# A nanobody against a GNAT acetyltransferase

The surface we are covering is largely helical, with hydrophobic side chains set among acidic ones and bordered by strands and loops. It belongs to a GNAT superfamily N-acetyltransferase from Allobranchiibius.

Here is the target: MLSALTIRESGPNDWRAAGELRWVWDIEDGDAPAYEHDEFVRTFADWIGAQQGTHTCWVAQEGDDIVGMAFLVRTPRPPRPSTGDRWVAEIQSVYVPASHRGRGIGSQLVDTLIERARTAGADRVIVHSRPKSVQVYHRAGFATTPLLMERTP

And our starting nanobody: QVQLQESGGGLVQPGGSLRLSCAASGSISTLFYLGWYRQDPGKGRELVALILLSDFPYYAGSVKGRFTISRDNAKNTVYLEMSSLKPEDTAVYYCNAVRARASSAGNGFWGQGTQVTVSS

The predicted pose of the binder on its target:
């Protein structure tokens, strides 16, 4: 049996570990760090704390180890007379280290964030997927729409 | 807590080779990553090489092709094989290890450093 895996909202003691995950993520992608390691990790942790109003960091924990992260983002939209207040949830920065991939950890992060968005009353949940992750999001119930448009500035 | 002790630094002529070792006080097989950084006086530590838990190695562009990182889990030791050394490689080299877990004290562990000097 696998060690117990817990998906949970992060607290301050998790945020440096999340920064380490981001550090390694860039390394895996072949992106040379432009910042000193300890400075980056500290800055990343501080950023999470400062952005709690819109961005919540969620972690996957197995035993004592943080083995994944994702961000749930709340974007308010102007109210409508038909619905009143409304907002859109976005899932950002889903990451599981290569050593822990293929075990459903990423899917469990995504599923948990979808459920959290639903219970928090989001109109919908959106994601800007990497090519490698499209099937993960399709299996989680995401679909493309011609109404969501993007452009380079 | 992981305690790290570097060794293998010294004075070497340009074009020479050195092997740095970093002995850990405990098992390294479950650490999130291990690596080598280097530092000139008054500057931050610069990444030289990392080895991930998946055994994926990363090298800074300035050392790629000349340096090799490896680990021996049975000896709880990480190595940096340095060849074709240049005066620009002169620095204090630090071993680093990270365990990604909830911590109020931080996730990174650093050795005390070992001096590498490349000069004629």
């Amino acid at each position: 049996m696998l060690s117990a895996l817990t998906i949970r909202e992060s607290g301050p003691n998790d945020w440096r570990a999340a920064g380490e995950l981001r550090w390694v993520w860039d390394i895996e992608d072949g992106d040379a760090p432009a910042y000193e390691h300890d400075e980056f990790v500290r800055t990343f942790a501080d950023w999470i704390g400062a952005q709690q109003g819109t961005h919540t960091c969620w972690v996957a924990q197995e035993g004592d180890d943080i083995v994944g992260m994702a961000f749930l983002v709340r974007t308010p939209r102007p109210p409508r007379p038909s619905t009143g207040d409304r907002w859109v949830a976005e899932i950002q920065s889903v990451y599981v280290p290569a050593s822990h991939r293929g075990r459903g950890i990423g899917s469990q992060l995504v599923d948990t964030l979808i459920e959290r968005a639903r219970t928090a009353g989001a109109d919908r949940v959106i994601v800007h997927s990497r090519p490698k992750s499209v099937q993960v999001y399709h299996r989680a119930g995401f679909a493309t729409t011609p109404l969501l448009m993007e452009r380079t500035p | 807590q992981v305690q790290l002790q570097e060794s293998g630094g010294g004075l070497v002529q340009p074009g020479g080779s050195l092997r740095l070792s970093c002995a850990a006080s405990g098992s390294i097989s479950t650490l999130f990553y291990l690596g080598w950084y280097r530092q000139d006086p008054g500057k931050g530590r610069e990444l030289v090489a990392l080895i991930l838990l998946s055994d994926f190695p990363y090298y800074a562009g300035s050392v790629k092709g000349r340096f090799t990182i490896s680990r021996d889990n049975a000896k709880n030791t990480v190595y940096l094989e340095m060849s074709s050394l240049k005066p620009e490689d002169t620095a204090v080299y630090y071993c680093n290890a990270v365990r990604a877990r909830a911590s109020s004290a931080g996730n990174g562990f650093w050795g005390q450093g070992t001096q590498v000097t490349v000069s004629s």

Numbering runs sequentially along each chain, without an antibody scheme. Every structure and outcome here is a prediction, untested by experiment. We compare each design with the baseline, the best so far, which changes only when a design beats it.

## A to S at position 102, N to Y at position 107

With these CDR3 substitutions, the binder likely ranks below the baseline. S102 trades packing against target N13 for a hydrogen bond to D14. Y107 reaches target R16 and E20 but gives up asparagine's bond to the A17 backbone. Framework contacts with target W23 and E36 also disappear, so the losses may outweigh the gains.

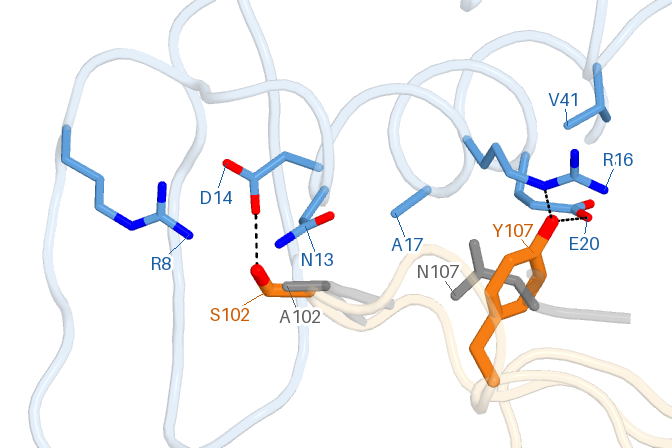
A to S at 102 and N to Y at 107, old side chains gray and new orange, with target D14, R16, A17 and E20 in blue. These views use one predicted model apiece and draw its polar contacts as dashes; a bond that most other predictions lack is treated as absent in the text.

## A to L at position 100, A to P at position 105

Compared with the baseline, this design's predicted binding is better. In CDR3, L100 keeps alanine's backbone hydrogen bond to target I66 and now nestles among A17, E20, L21 and I66, plausibly burying hydrophobic surface. P105 rests against target N13, where alanine only grazed R16. We cannot divide the credit, and both carry forward.

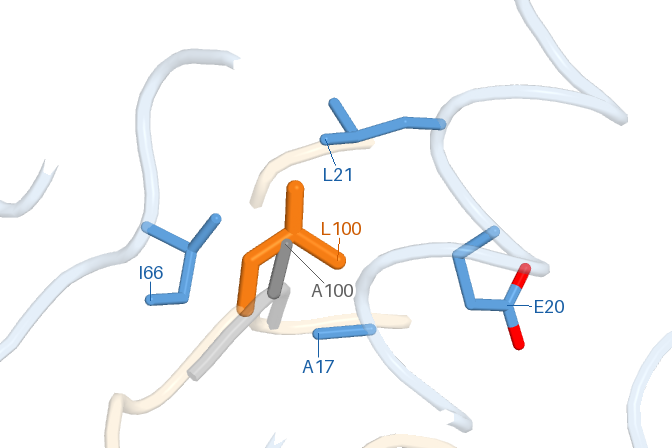
A to L at 100, with target A17, E20, L21 and I66.

## R to Q at position 101

According to the prediction, this substitution makes the binder no better or worse at holding the target. Both side chains merely brush target D64 and D65, so there is probably little to lose.

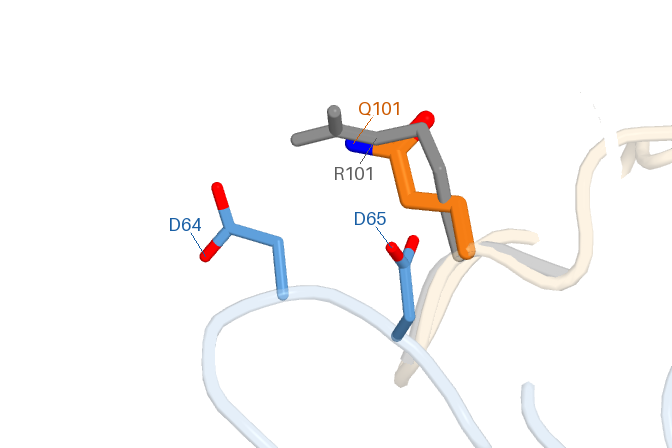
R to Q at 101, with target D64 and D65.

## V to R at position 98, L to I at position 100, A to F at position 102

We can label this combination strongly affinity-reducing in the prediction. The original CDR3 residues lie against target E20, L21, Q61 and I66, among others. Bulkier or differently branched replacements might crowd that surface, but the design cannot be placed reliably, so no contacts tell us why.

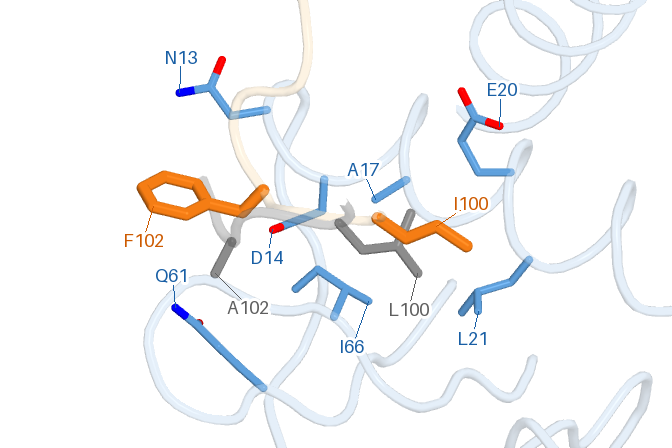
L to I at 100 and A to F at 102, with target L21, Q61 and I66.

## L to G at position 100

Applied to the baseline, this substitution is expected to disfavor binding heavily. Glycine keeps the backbone bond to target I66 but loses all of leucine's packing against A17, E20, L21 and I66. As this is the only substitution, we can infer that filling this site matters.

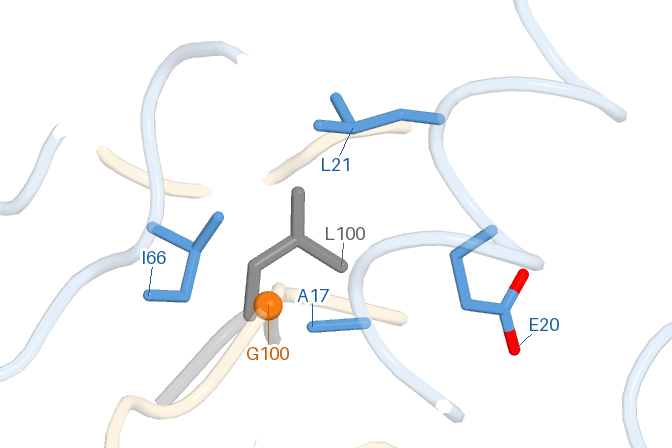
L to G at 100, with target A17, E20, L21 and I66.

## F to E at position 56

Built from the baseline, this design is modelled as the stronger binder, and we keep it. In CDR2, F56 skims target I27 and E28, while E56 hardly reaches A98. Elsewhere, binder L52 loses target V24, and binder N107 loses its bond to target A17. The contacts do not explain this gain.

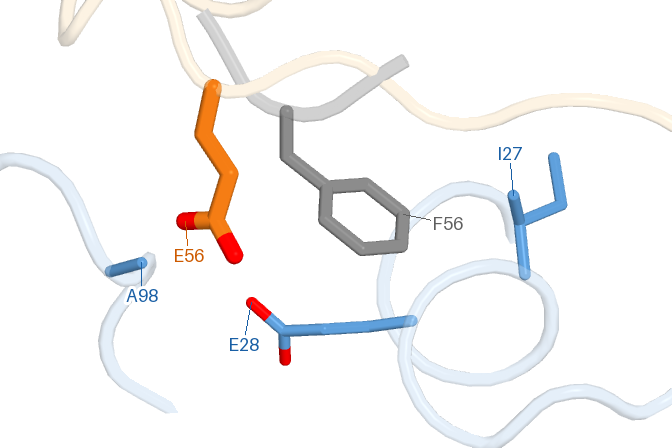
F to E at 56, with target I27, E28 and A98.

## Y to S at position 33, S to G at position 103, G to A at position 108

With these substitutions, the binder likely ranks above the baseline, and all three carry forward. In CDR1, S33 gives up tyrosine's hydrogen bonds to target E20 and H37, residues that binder A108 now lightly touches. G103 preserves a backbone bond to target D14. Binder L52 and N107 recover their lost contacts, so perhaps the loops settle better together.

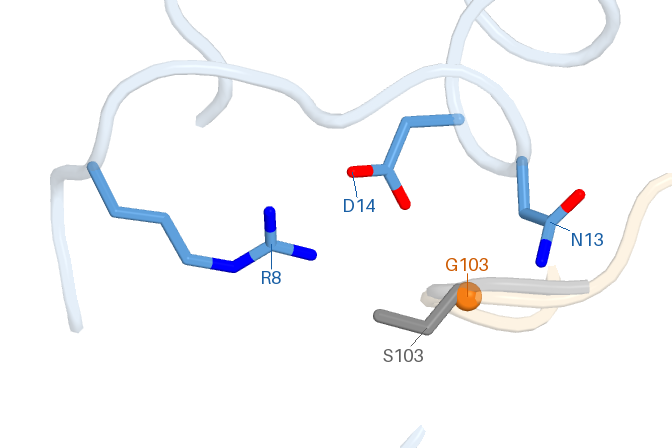
S to G at 103, with target R8, N13 and D14.

## G to Y at position 103

Set against the baseline, this design's computed binding is equivalent. Tyrosine adds packing and a hydrogen bond with target R8 while retaining the backbone bond to D14. The extra contacts bring no evident benefit, and glycine stays.

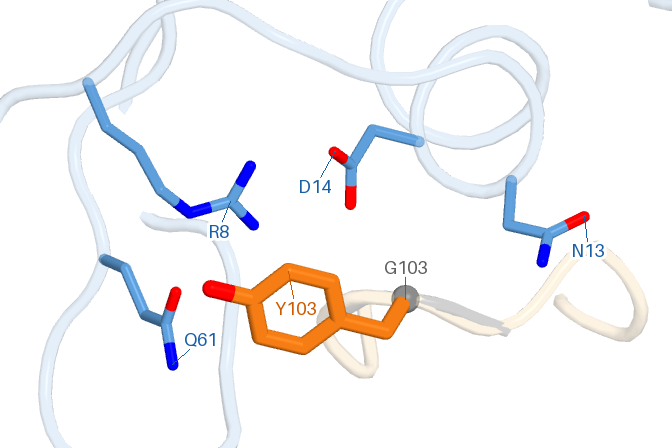
G to Y at 103, with target R8 and D14.

## S to T at position 54, L to M at position 100

The prediction has this pair holding the target about as well as the baseline. T54 touches target A98 as well as S99. M100 reproduces leucine's contacts, suggesting that the site accepts another long hydrophobic side chain. Binder R99 loses its salt bridge to target D65.

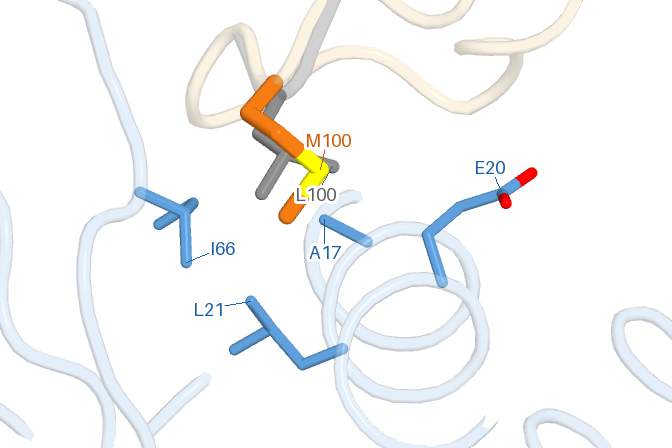
L to M at 100, with target A17, E20, L21 and I66.

## L to G at position 53, S to G at position 54, L to G at position 100

These substitutions are predicted to be affinity-reducing. The CDR2 glycines lose close contact with target S99, and G100 again retains only its backbone bond to target I66. Emptying that hydrophobic site probably contributes, since it hurts on its own.

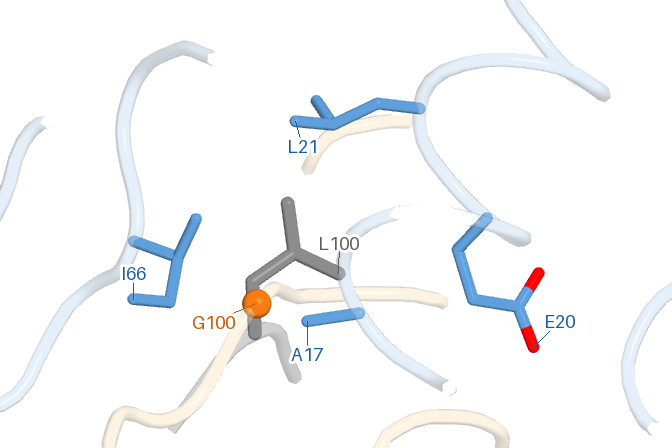
L to G at 100, with target A17, E20, L21 and I66.

## G to D at position 103

Applied to the baseline, this substitution is computed to be binding-neutral. Aspartate adds a hydrogen bond to target N13 and keeps the backbone bond to D14. The new bond may simply replace one with water.

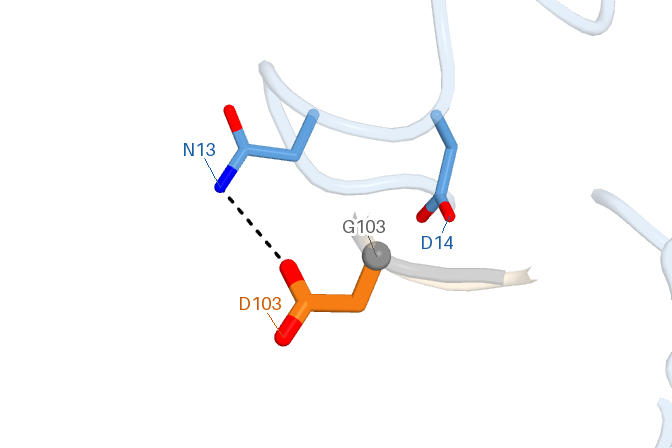
G to D at 103, with target N13 and D14.

## R to K at position 101, G to Y at position 103

This design is modelled as neither stronger nor weaker than the baseline. By now R101 forms a salt bridge with target D64, which lysine loses. Y103 adds hydrogen bonds to target R8 and Q61. Since tyrosine alone changes little, that bridge seems dispensable.

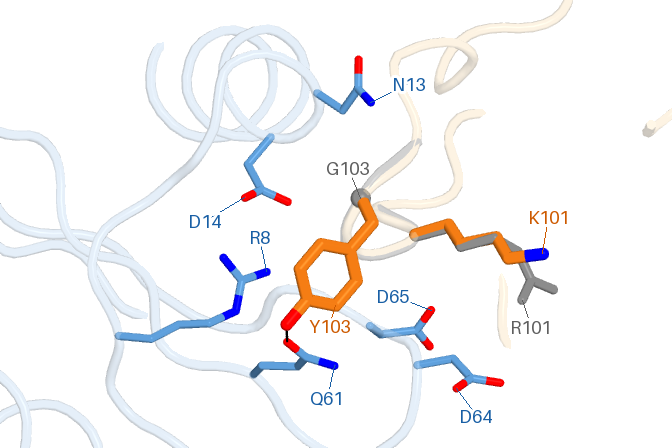
R to K at 101 and G to Y at 103, with target R8, Q61 and D64.

## S to Y at position 54, Y to H at position 58, P to V at position 105

With these substitutions, the binder likely ranks alongside the baseline. Each position keeps its target partners: S99 for Y54, I27 and E28 for H58, and N13 for V105. That continuity may explain the tolerance.

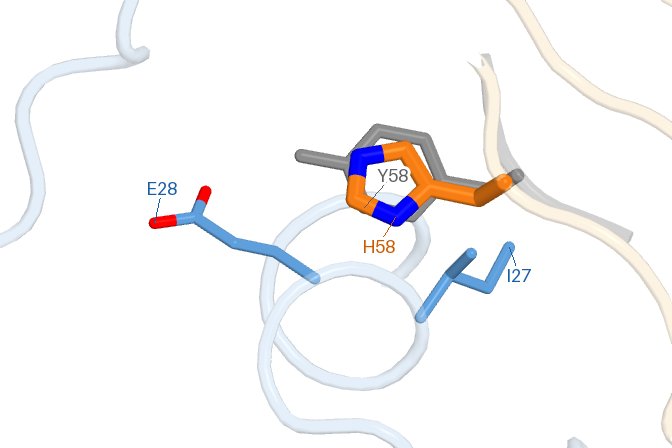
Y to H at 58, with target I27 and E28.

## L to R at position 53, R to P at position 99, R to K at position 101

Here, predicted binding comes out equivalent to the baseline's. P99 loses the salt bridge to target D65, but R53 and K101 both form one, with position 101 shifting its bridge from target D64. The acidic patch apparently accepts positive charge from either loop.

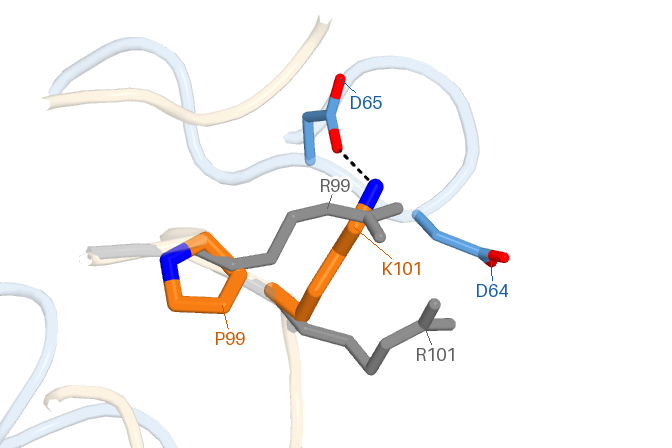
R to P at 99 and R to K at 101, with target D64 and D65.

## L to M at position 52, R to Y at position 101, S to R at position 104

According to the prediction, these substitutions make the binder far worse at holding the target. In the baseline, L52 meets target V24, R101 pairs with target D64, and S104 bonds to the target's N13 backbone. No trustworthy bound arrangement emerges afterward, so the cause remains unclear.

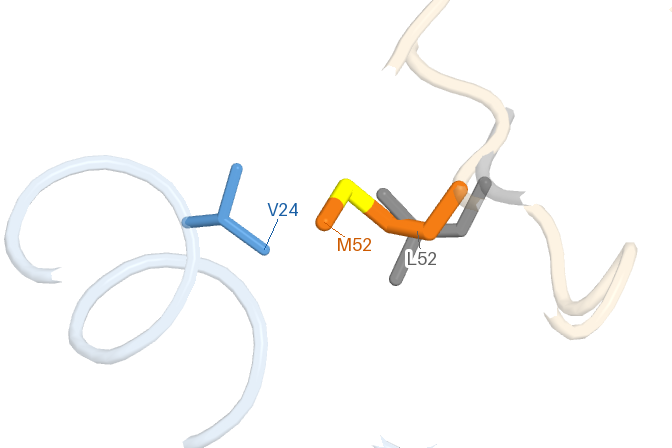
L to M at 52, laid onto the baseline's pose, with target V24.

## What this target wants

Our best design carries S33, E56, L100, G103, P105 and A108. It is predicted to bind far better than the start, with a confidently modelled interface.

Its sequence is: QVQLQESGGGLVQPGGSLRLSCAASGSISTLFSLGWYRQDPGKGRELVALILLSDEPYYAGSVKGRFTISRDNAKNTVYLEMSSLKPEDTAVYYCNAVRLRAGSPGNAFWGQGTQVTVSS

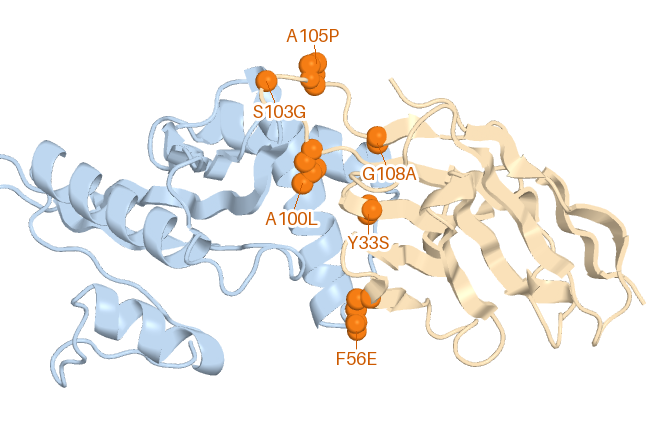
The final complex, target pale blue and binder pale orange, with substituted side chains as orange spheres.

Most clearly, the predictions favor leucine or methionine at binder position 100, against target A17, E20, L21 and I66. Around it, CDR3 makes backbone bonds to target N13, D14, D64 and I66, and offers positive charge to D64 and D65. Position 103 accepts glycine, tyrosine or aspartate.

Elsewhere, the favored design lays hydrophobic F32, L47, L50 and L52 across target L21, V24 and I27. Framework Y37 meets target W23, and framework R45 pairs with target E36 and D38, though neither is varied here. Glutamate is favored over phenylalanine at binder position 56, and small residues at 33, 103 and 108 are favored as a set.

The predictions argue against glycine at 100, and suggest caution with combinations that enlarge CDR3 side chains at 98, 102, 104 or 107.